# Designing an antibody against a Varibaculum pyridoxamine 5'-phosphate oxidase family protein

The target, a pyridoxamine 5'-phosphate oxidase family protein from Varibaculum: MTIPVPLYRLPEAMACFNSASLITLPYGAHVKVHTVDPILEDGRLVIRNARDSALRNGAANPNVTLIWQSPYPHGWSLVVDGQAWANGPNLMIDYESGILHRPRYHNDGPQWVWQDGERPPQ

The starting antibody Fv, numbered sequentially along each chain: VH: QITLKESGPTLVKPTQTLTLTCTFSGFSLSTSAMAMSWIRQPPGKALEWLASIYGNDIKYNNPSLKSRLTVTKDTSKNQVVLTMTNMDPVDTATYYCARLGFIFEDLFGFDIWGQGTLVTVSS VL: DIQMTQSPSSLSTSVGDRVTITCRASQDISDFLAWYQQKPGKAPKLLIYAADKLYSGVASRFSGSGSGTDFTFTISSLQPEDVATYFCQQDLRLPLTFGQGTKLEIK

Modelled complex:
């Protein structure tokens, strides 16, 4: 199941997750993955004090992806694609698209397992 | 059952501050992904989005009214409050609170509306 | 801001007729478009979201289509209870904006 997320709904989606994985694309090598805590600021995603490799990779190839995953099996994932650029020690990410994803064929997984006060009602 | 209800004054004088409360039940805003919004409709005219507030307290105001609008929430009381300063007769409208559809159910748009409250601004 | 323009502004037709209302966005909104029905003195009711998805409990005679800037709302066979004003709304970016409405009446 795939649900598109417009930018103005991103705060709503992000509130249901913890840390994200940032995926950057080094030339001629495996993707690089960093655990990050992006914030949404003035309509833009910001990773403060990003790792040097994330800054270098983002500057060389601005196509980046952020993935937030549920801590529970078969839970929702939030996947965001964006265009990255470095601003000093920070990685800035301009939002291109986002989706909420949960495999439809996995009917054996839990729904939302968070408490009502921590996630939307089911 | 999800319900929303607007409450507040129905008559306001020019320059006064309007305070409207939306009381809701059937869901929580404390840490939820839900967003509540205020929307108004002048008599015989189009709907105008005013403001939204998320469970994590992120807030958006219509830029055309930004300095006049404050939106807050009290999650312990299931309430969202709109404050609008310096009211003018052109602000006469029915004011609605409405919920944005729950994105994790693949639902968009304003899916649940309060009944609305008519606020008249006259001297 | 994204302006939403509806056509026609009013429409009078007969029970059983097919009704078509159009909505144009001033810029590309993909499929982020909703349609509402509003009867006098009542709050709007969501009918269609994401351009073509029928909201739960809404009759199947209502449908929507389009993507990008041009959108169409259709009632396949008009019923007496469908007398209302219909609005489109873009759901892509703030400020969220509504069409001016199309008033539908029965001859």
């Amino acid at each position: 199941m795939t649900i598109p997320v417009p930018l103005y709904r991103l705060p709503e989606a992000m509130a249901c997750f913890n840390s994200a994985s940032l995926i950057t694309l080094p030339y001629g090598a495996h993707v690089k993955v960093h655990t990050v805590d992006p914030i949404l600021e003035d309509g833009r995603l910001v990773i403060r004090n990003a790792r040097d490799s994330a800054l270098r990779n983002g500057a060389a190839n601005p196509n980046v992806t952020l993935i937030w995953q549920s801590p529970y099996p078969h839970g929702w994932s939030l996947v965001v694609d964006g265009q990255a650029w470095a601003n000093g020690p920070n990685l800035m990410i301009d939002y291109e698209s986002g989706i909420l994803h949960r495999p439809r064929y996995h009917n054996d997984g839990p729904q939302w397992v968070w408490q009502d006060g921590e996630r939307p009602p089911q | 059952q999800i319900t929303l209800k607007e409450s507040g004054p129905t008559l306001v004088k020019p320059t006064q501050t309007l305070t409207l409360t939306c009381t809701f039940s059937g869901f929580s805003l404390s840490t939820s992904a839900m967003a509540m919004s205020w929307i108004r409709q002048p008599p015989g005219k189009a709907l105008e989005w005013l403001a939204s507030i998320y469970g994590n307290d992120i807030k958006y105001n219509n830029p055309s009214l930004k300095s006049r609008l404050t939106v807050t929430k009290d999650t312990s009381k299931n309430q969202v409050v709109l404050t609008m300063t310096n009211m003018d007769p052109v602000d006469t409208a029915t004011y609605y609170c409405a919920r944005l559809g729950f994105i994790f159910e693949d639902l968009f748009g304003f899916d649940i509306w309060g009944q609305g409250t008519l606020v008249t601004v006259s001297s | 801001d994204i302006q939403m323009t509806q056509s026609p502004s009013s429409l009078s037709t007969s029970v059983g007729d097919r009704v078509t209302i159009t909505c144009r966005a001033s810029q590309d909104i993909s499929d982020f478009l909703a349609w509402y029905q509003q009867k006098p003195g009542k709050a709007p009711k969501l009918l269609i979201y994401a351009a073509d998805k029928l909201y739960s409990g809404v009759a199947s005679r209502f449908s929507g289509s389009g993507s990008g800037t041009d959108f169409t709302f259709t009632i396949s066979s008009l019923q007496p209870e469908d007398v209302a004003t219909y609005f489109c709304q873009q759901d892509l970016r703030l400020p969220l904006t509504f069409g001016q409405g199309t008033k539908l009446e029965i001859k």

All structures and outcomes here are computed predictions, untested by experiment.

## Step 1

Is heavy-chain G26→Y + N56→W + F108→I with light-chain L92→V likely to hurt the interaction? No, it is predicted to stay about the same, so the starting antibody remains the working design.

The antibody adopts a different pose. Heavy-chain W56 lies against the target's tail, including W112 and W114, and light-chain V92 forms backbone hydrogen bonds with target L7 and Y8. Heavy-chain position 108, however, loses target I3 and P6. These changes may offset each other.

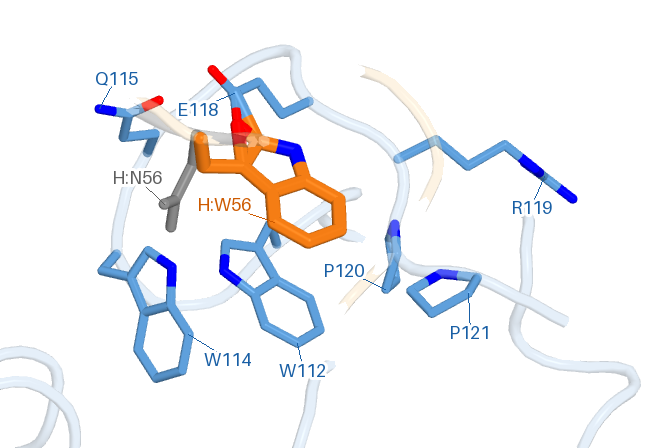
Heavy-chain N56→W near target W112, W114 and P120, with the old side chain gray, the new orange and the target blue. Each close-up shows one of several predicted models, with close polar atoms joined by dashes; the discussion ignores those that don't recur across predictions.

## Step 2

Does heavy-chain F27→P + I103→Y + F104→N with light-chain D91→N gain or lose affinity? It loses heavily in the prediction and is dropped.

In the working design, heavy-chain I103 and F104 cover a largely hydrophobic target patch that includes V5, C16, W76 and L100. More polar replacements plausibly suit it poorly, but the variant cannot be placed reliably, and no mutation is isolated.

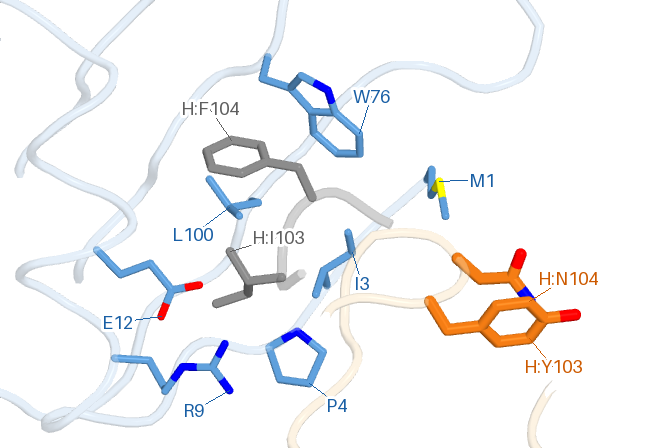
Heavy-chain I103→Y + F104→N, overlaid on the earlier pose near target R9, W76 and L100.

## Step 3

Which way does affinity move with heavy-chain G101→E? Downward, the model predicts, so glycine stays.

The glycine's backbone hydrogen bonds to target R9. With glutamate, the pose changes and this position has no lasting contact. The loop probably needs glycine's small size or flexibility to offer that bond.

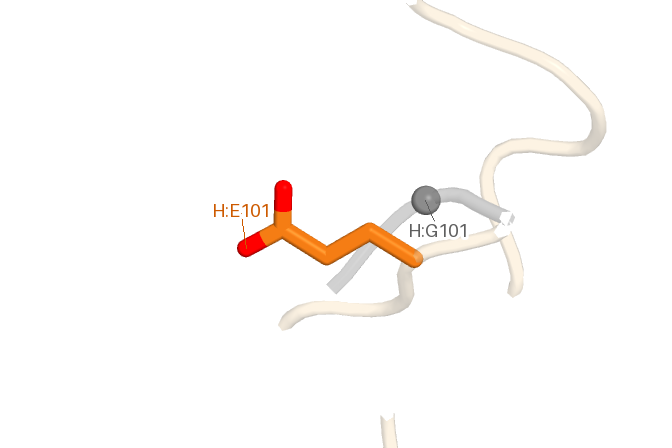
Heavy-chain G101→E in the new pose, with no target residue near enough to draw.

## Step 4

Does heavy-chain D106→G improve recognition of the target? Yes, predicted recognition improves, and the mutation enters the working design.

Aspartate rests against target I3, which glycine only grazes. The benefit may come from removing a charge beside a hydrophobic side chain, or from letting the loop turn more easily.

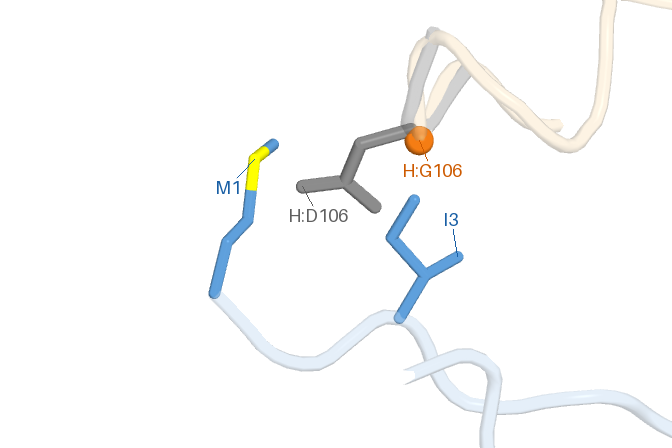
Heavy-chain D106→G beside target M1 and I3.

## Step 5

Is heavy-chain L107→D better, worse or a tie? Far worse by prediction, so leucine stays.

Leucine only brushes target R9, yet with aspartate no dependable pose emerges. So slight a contact does not explain the loss; a hydrophobic residue here may support the loop's shape.

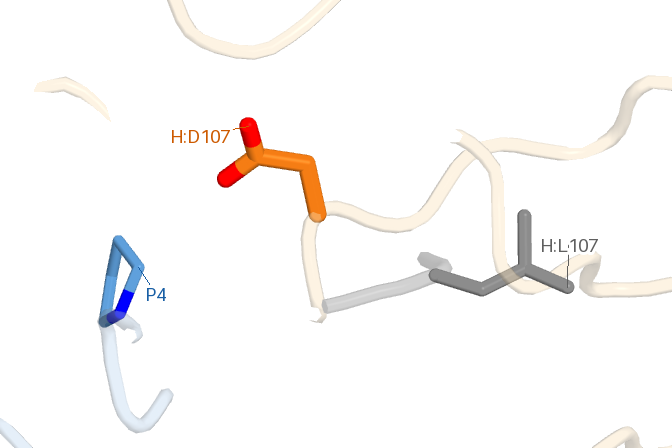
Heavy-chain L107→D near target P4.

## Step 6

Does binding go down after heavy-chain A33→K? No, predicted binding stays level, and the working design is unchanged.

Alanine sits at the edge of target E12 and C16, while the longer lysine reaches target W114. The added contact brings no clear advantage.

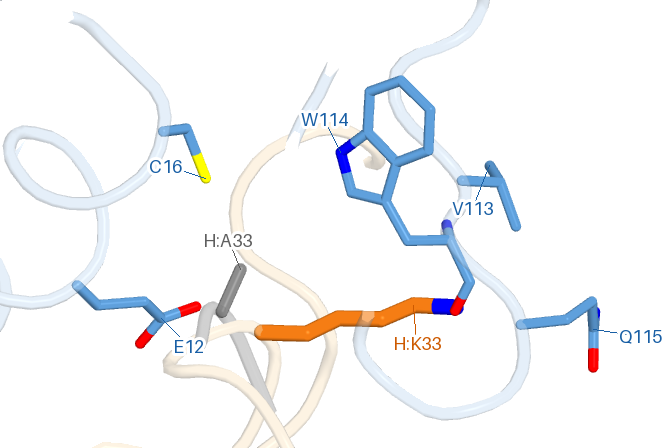
Heavy-chain A33→K among target E12, C16 and W114.

## Step 7

Is heavy-chain S32→I + I103→Y + F104→N + E105→Y likely to hurt the interaction? Yes, the predicted damage is large, and the set is discarded.

The pose shifts, and heavy-chain positions 103 and 104 leave the hydrophobic patch. Heavy-chain I32 finds target R9, V113 and W114, and heavy-chain Y105 meets target M1, without making up the loss. Both sets containing I103→Y + F104→N fare badly, suggesting that the original pair matters.

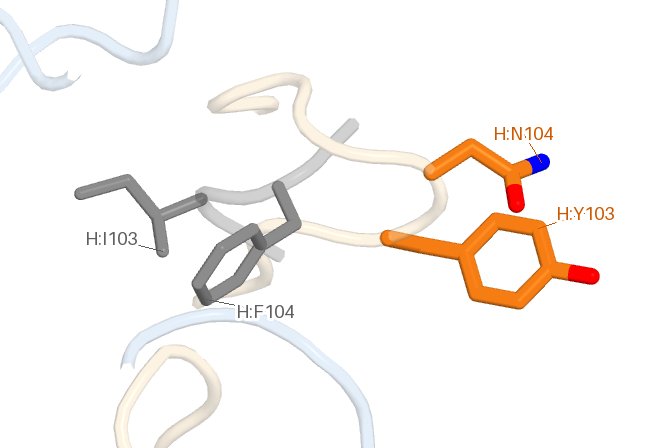
Heavy-chain I103→Y + F104→N in the new pose, with no target residue within drawing range.

## Step 8

Does light-chain R93→K gain or lose affinity? Neither; computed affinity is essentially conserved, and arginine stays.

Both side chains are positive and merely skim target Y8, so little changes.

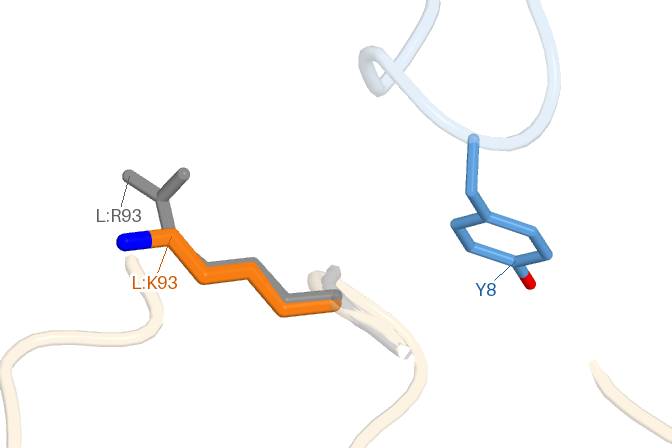
Light-chain R93→K beside target Y8.

## Step 9

In which direction does heavy-chain A33→D move affinity? Upward in the prediction, and the working design adopts it.

Aspartate makes only glancing contact with target R9 and E12. New packing appears elsewhere: heavy-chain F108 against target R9, and light-chain F32 and L92 against target V5 and P6, respectively. The benefit may therefore be indirect, through a small resettling of the interface.

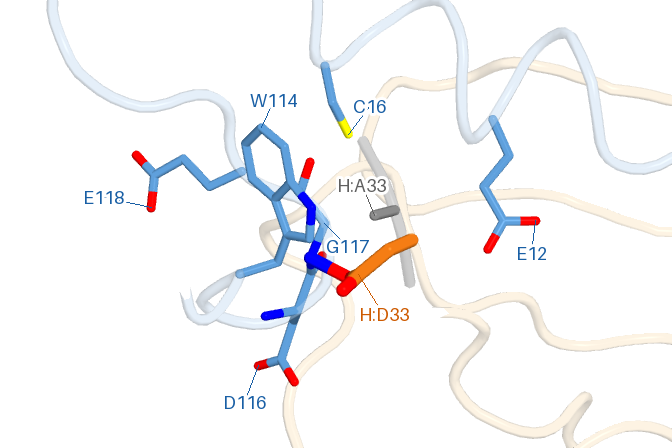
Heavy-chain A33→D near target E12, C16 and W114.

## Step 10

Does heavy-chain F108→H improve recognition? No, modelled recognition is about the same, so phenylalanine stays.

Phenylalanine lies against target I3, P6 and R9. Histidine instead hydrogen bonds to the backbone of target P4, while heavy-chain F104 picks up target V113. Exchanging packing for a polar bond appears to be an even trade.

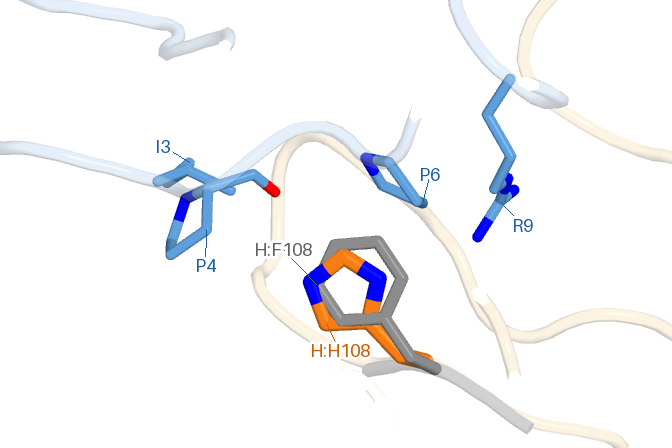
Heavy-chain F108→H among target I3, P4, P6 and R9.

## Step 11

Is heavy-chain L100→E + G106→W with light-chain F32→Y + D91→P better, worse or a tie? It is predicted to be much worse and is set aside.

In the working design, light-chain F32 covers target P4, V5 and P6, and light-chain D91 hydrogen bonds to target Y8. Proline could disturb that bond and tryptophan could crowd the heavy-chain loop, but without a trustworthy pose these remain guesses.

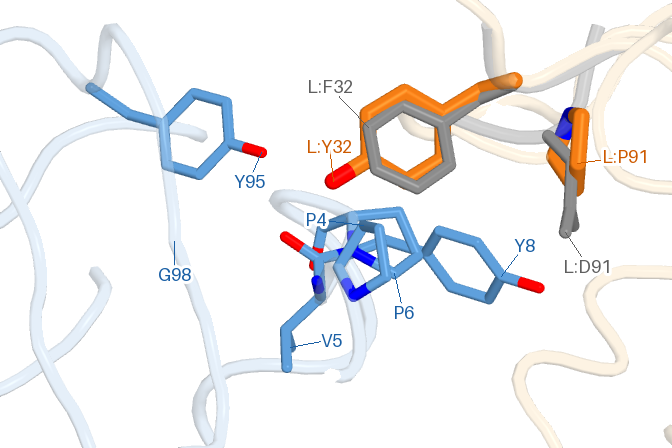
Light-chain F32→Y + D91→P, overlaid on the earlier pose near target P4, P6 and Y8.

## Step 12

Does binding fall after heavy-chain L100→D + F102→V with light-chain F32→L + L94→F? Yes, predicted binding falls sharply, and none is kept.

Light-chain F32 loses the ring that meets the target's prolines, and light-chain L94 grows bulkier beside target Y8. Heavy-chain L100 again turns acidic. Any of these might contribute, since the model finds no convincing arrangement to inspect.

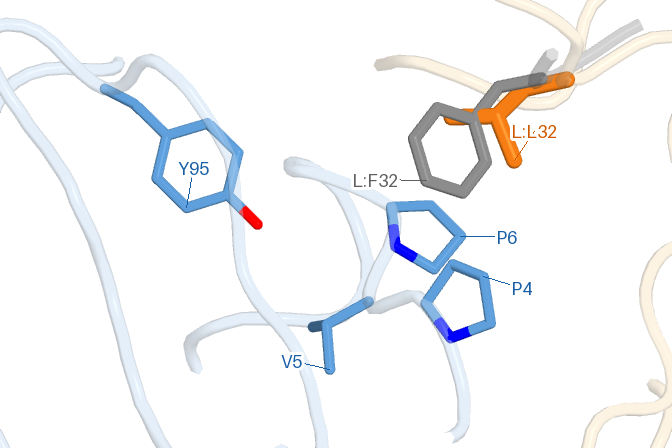
Light-chain F32→L near target P4, V5 and P6.

## Step 13

Is heavy-chain S32→N + L107→N + F108→Y with light-chain F32→I likely to harm the interaction? Yes, severely by prediction, so the working design stands.

The variant's placement is uncertain. It alters both phenylalanines that touch target P6 and makes heavy-chain position 107 polar. The latter echoes step 5, although the effects cannot be separated.

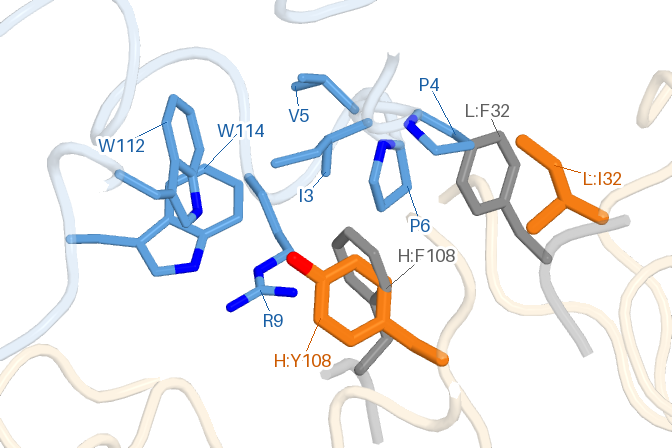
Heavy-chain F108→Y and light-chain F32→I around target I3, P4, P6 and R9.

## Step 14

Does heavy-chain S30→N + T31→R + G101→N with light-chain L96→Y gain or lose affinity? It loses a great deal of predicted affinity and is rejected.

Beforehand, heavy-chain T31 touches target G117, heavy-chain G101 bonds to target R9, and light-chain L96 rests on target Y8. Afterward, no reliable pose is found. Replacing the glycine is a reasonable suspect given step 3, though crowding at target Y8 is also possible.

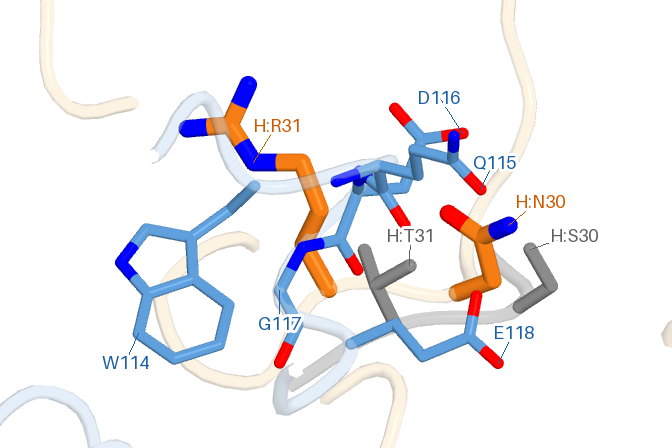
Heavy-chain S30→N + T31→R, overlaid on the earlier pose near target D116, G117 and E118.

## Step 15

Which way does affinity move with heavy-chain D33→K + L107→I + F108→H and light-chain D91→T? Upward, as modelled, and all four join the working design.

Heavy-chain K33 lies against target A15 and W114. Heavy-chain I107 stays hydrophobic and gains a backbone hydrogen bond to target R9. Heavy-chain H108 gives up target I3 but bonds to R9 and the P4 backbone. Light-chain T91 holds target Y8 through a backbone hydrogen bond, while heavy-chain Y54 loses its bond to target E12.

The richer bonding around target R9 may explain the gain. The lysine and histidine each only tied in earlier backgrounds, so credit belongs to the combination.

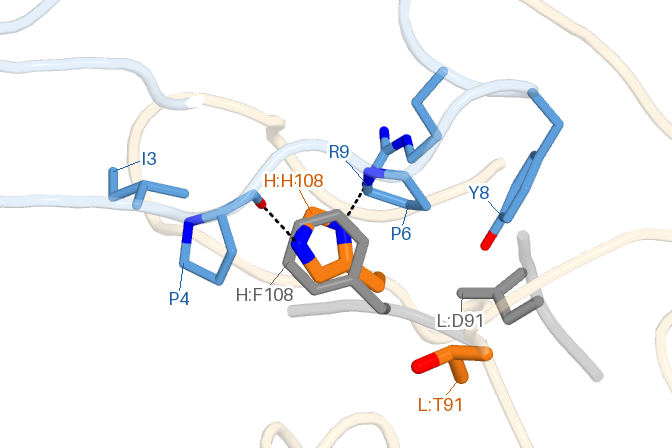
Heavy-chain F108→H and light-chain D91→T beside target P4, P6, Y8 and R9.

## Step 16

Does heavy-chain S30→E + M36→L + G55→S + F102→N improve recognition? Yes, predicted recognition improves, and the set is carried forward.

On the heavy chain, positions 30 and 36 stay clear of the target, S55 grazes target A15, and N102 gives up target W112. Heavy-chain A35 gains target E12, heavy-chain I103 trades target A13 for V5, and heavy-chain H108 loses its packing against target R9. These mixed changes do not clearly explain the improvement.

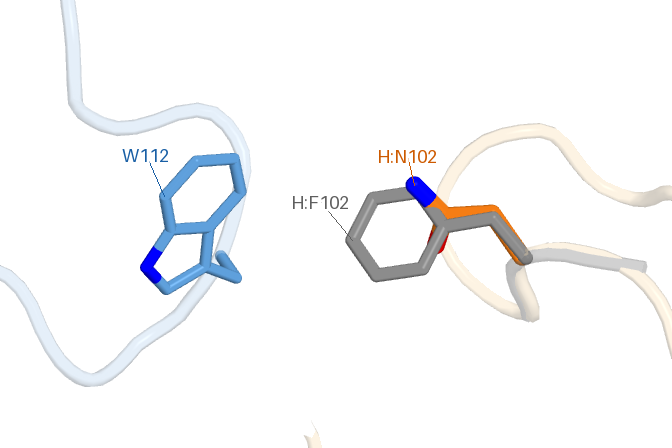
Heavy-chain F102→N near target W112.

## What this target wants from a binder

The best design comes from step 16 and is predicted to be far better than the start: VH: QITLKESGPTLVKPTQTLTLTCTFSGFSLETSKMALSWIRQPPGKALEWLASIYSNDIKYNNPSLKSRLTVTKDTSKNQVVLTMTNMDPVDTATYYCARLGNIFEGIHGFDIWGQGTLVTVSS VL: DIQMTQSPSSLSTSVGDRVTITCRASQDISDFLAWYQQKPGKAPKLLIYAADKLYSGVASRFSGSGSGTDFTFTISSLQPEDVATYFCQQTLRLPLTFGQGTKLEIK

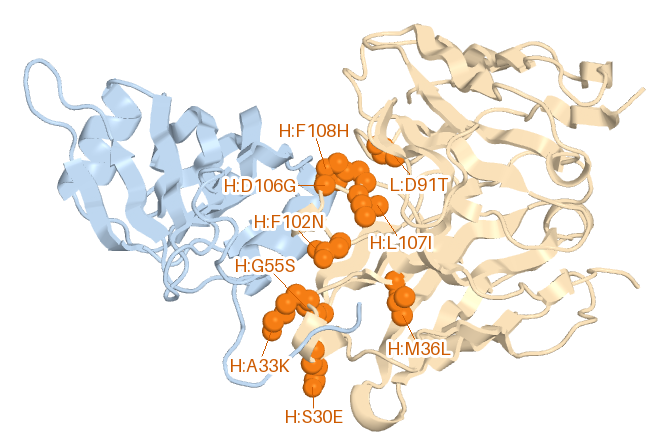
The final complex, with the target pale blue, the antibody pale orange and side chains that differ from the start as orange spheres.

The predictions favor a close grip on the target's N-terminal stretch. Aromatic light-chain F32 covers target P4 and P6, while light-chain L94 and L96 flank target Y8 and light-chain T91 hydrogen bonds to it. Target R9 takes hydrogen bonds from heavy-chain H108 and the backbones of heavy-chain G101 and I107. Heavy-chain Y54, I58 and Y60 supply aromatic and aliphatic packing around target P11.

They also favor hydrophobic heavy-chain I103 and F104 on the target patch around C16, W76 and L100, in a loop with glycine at 101 and 106 and an aliphatic residue at 107. Heavy-chain position 33 accepts either charge, depending on context.

The clearest mutations to avoid are acidic ones at heavy-chain 101 and 107. With less certainty, because they appear only in combinations, the predictions also disfavor acidic residues at heavy-chain 100, more polar ones at heavy-chain 103 and 104, and replacing light-chain F32.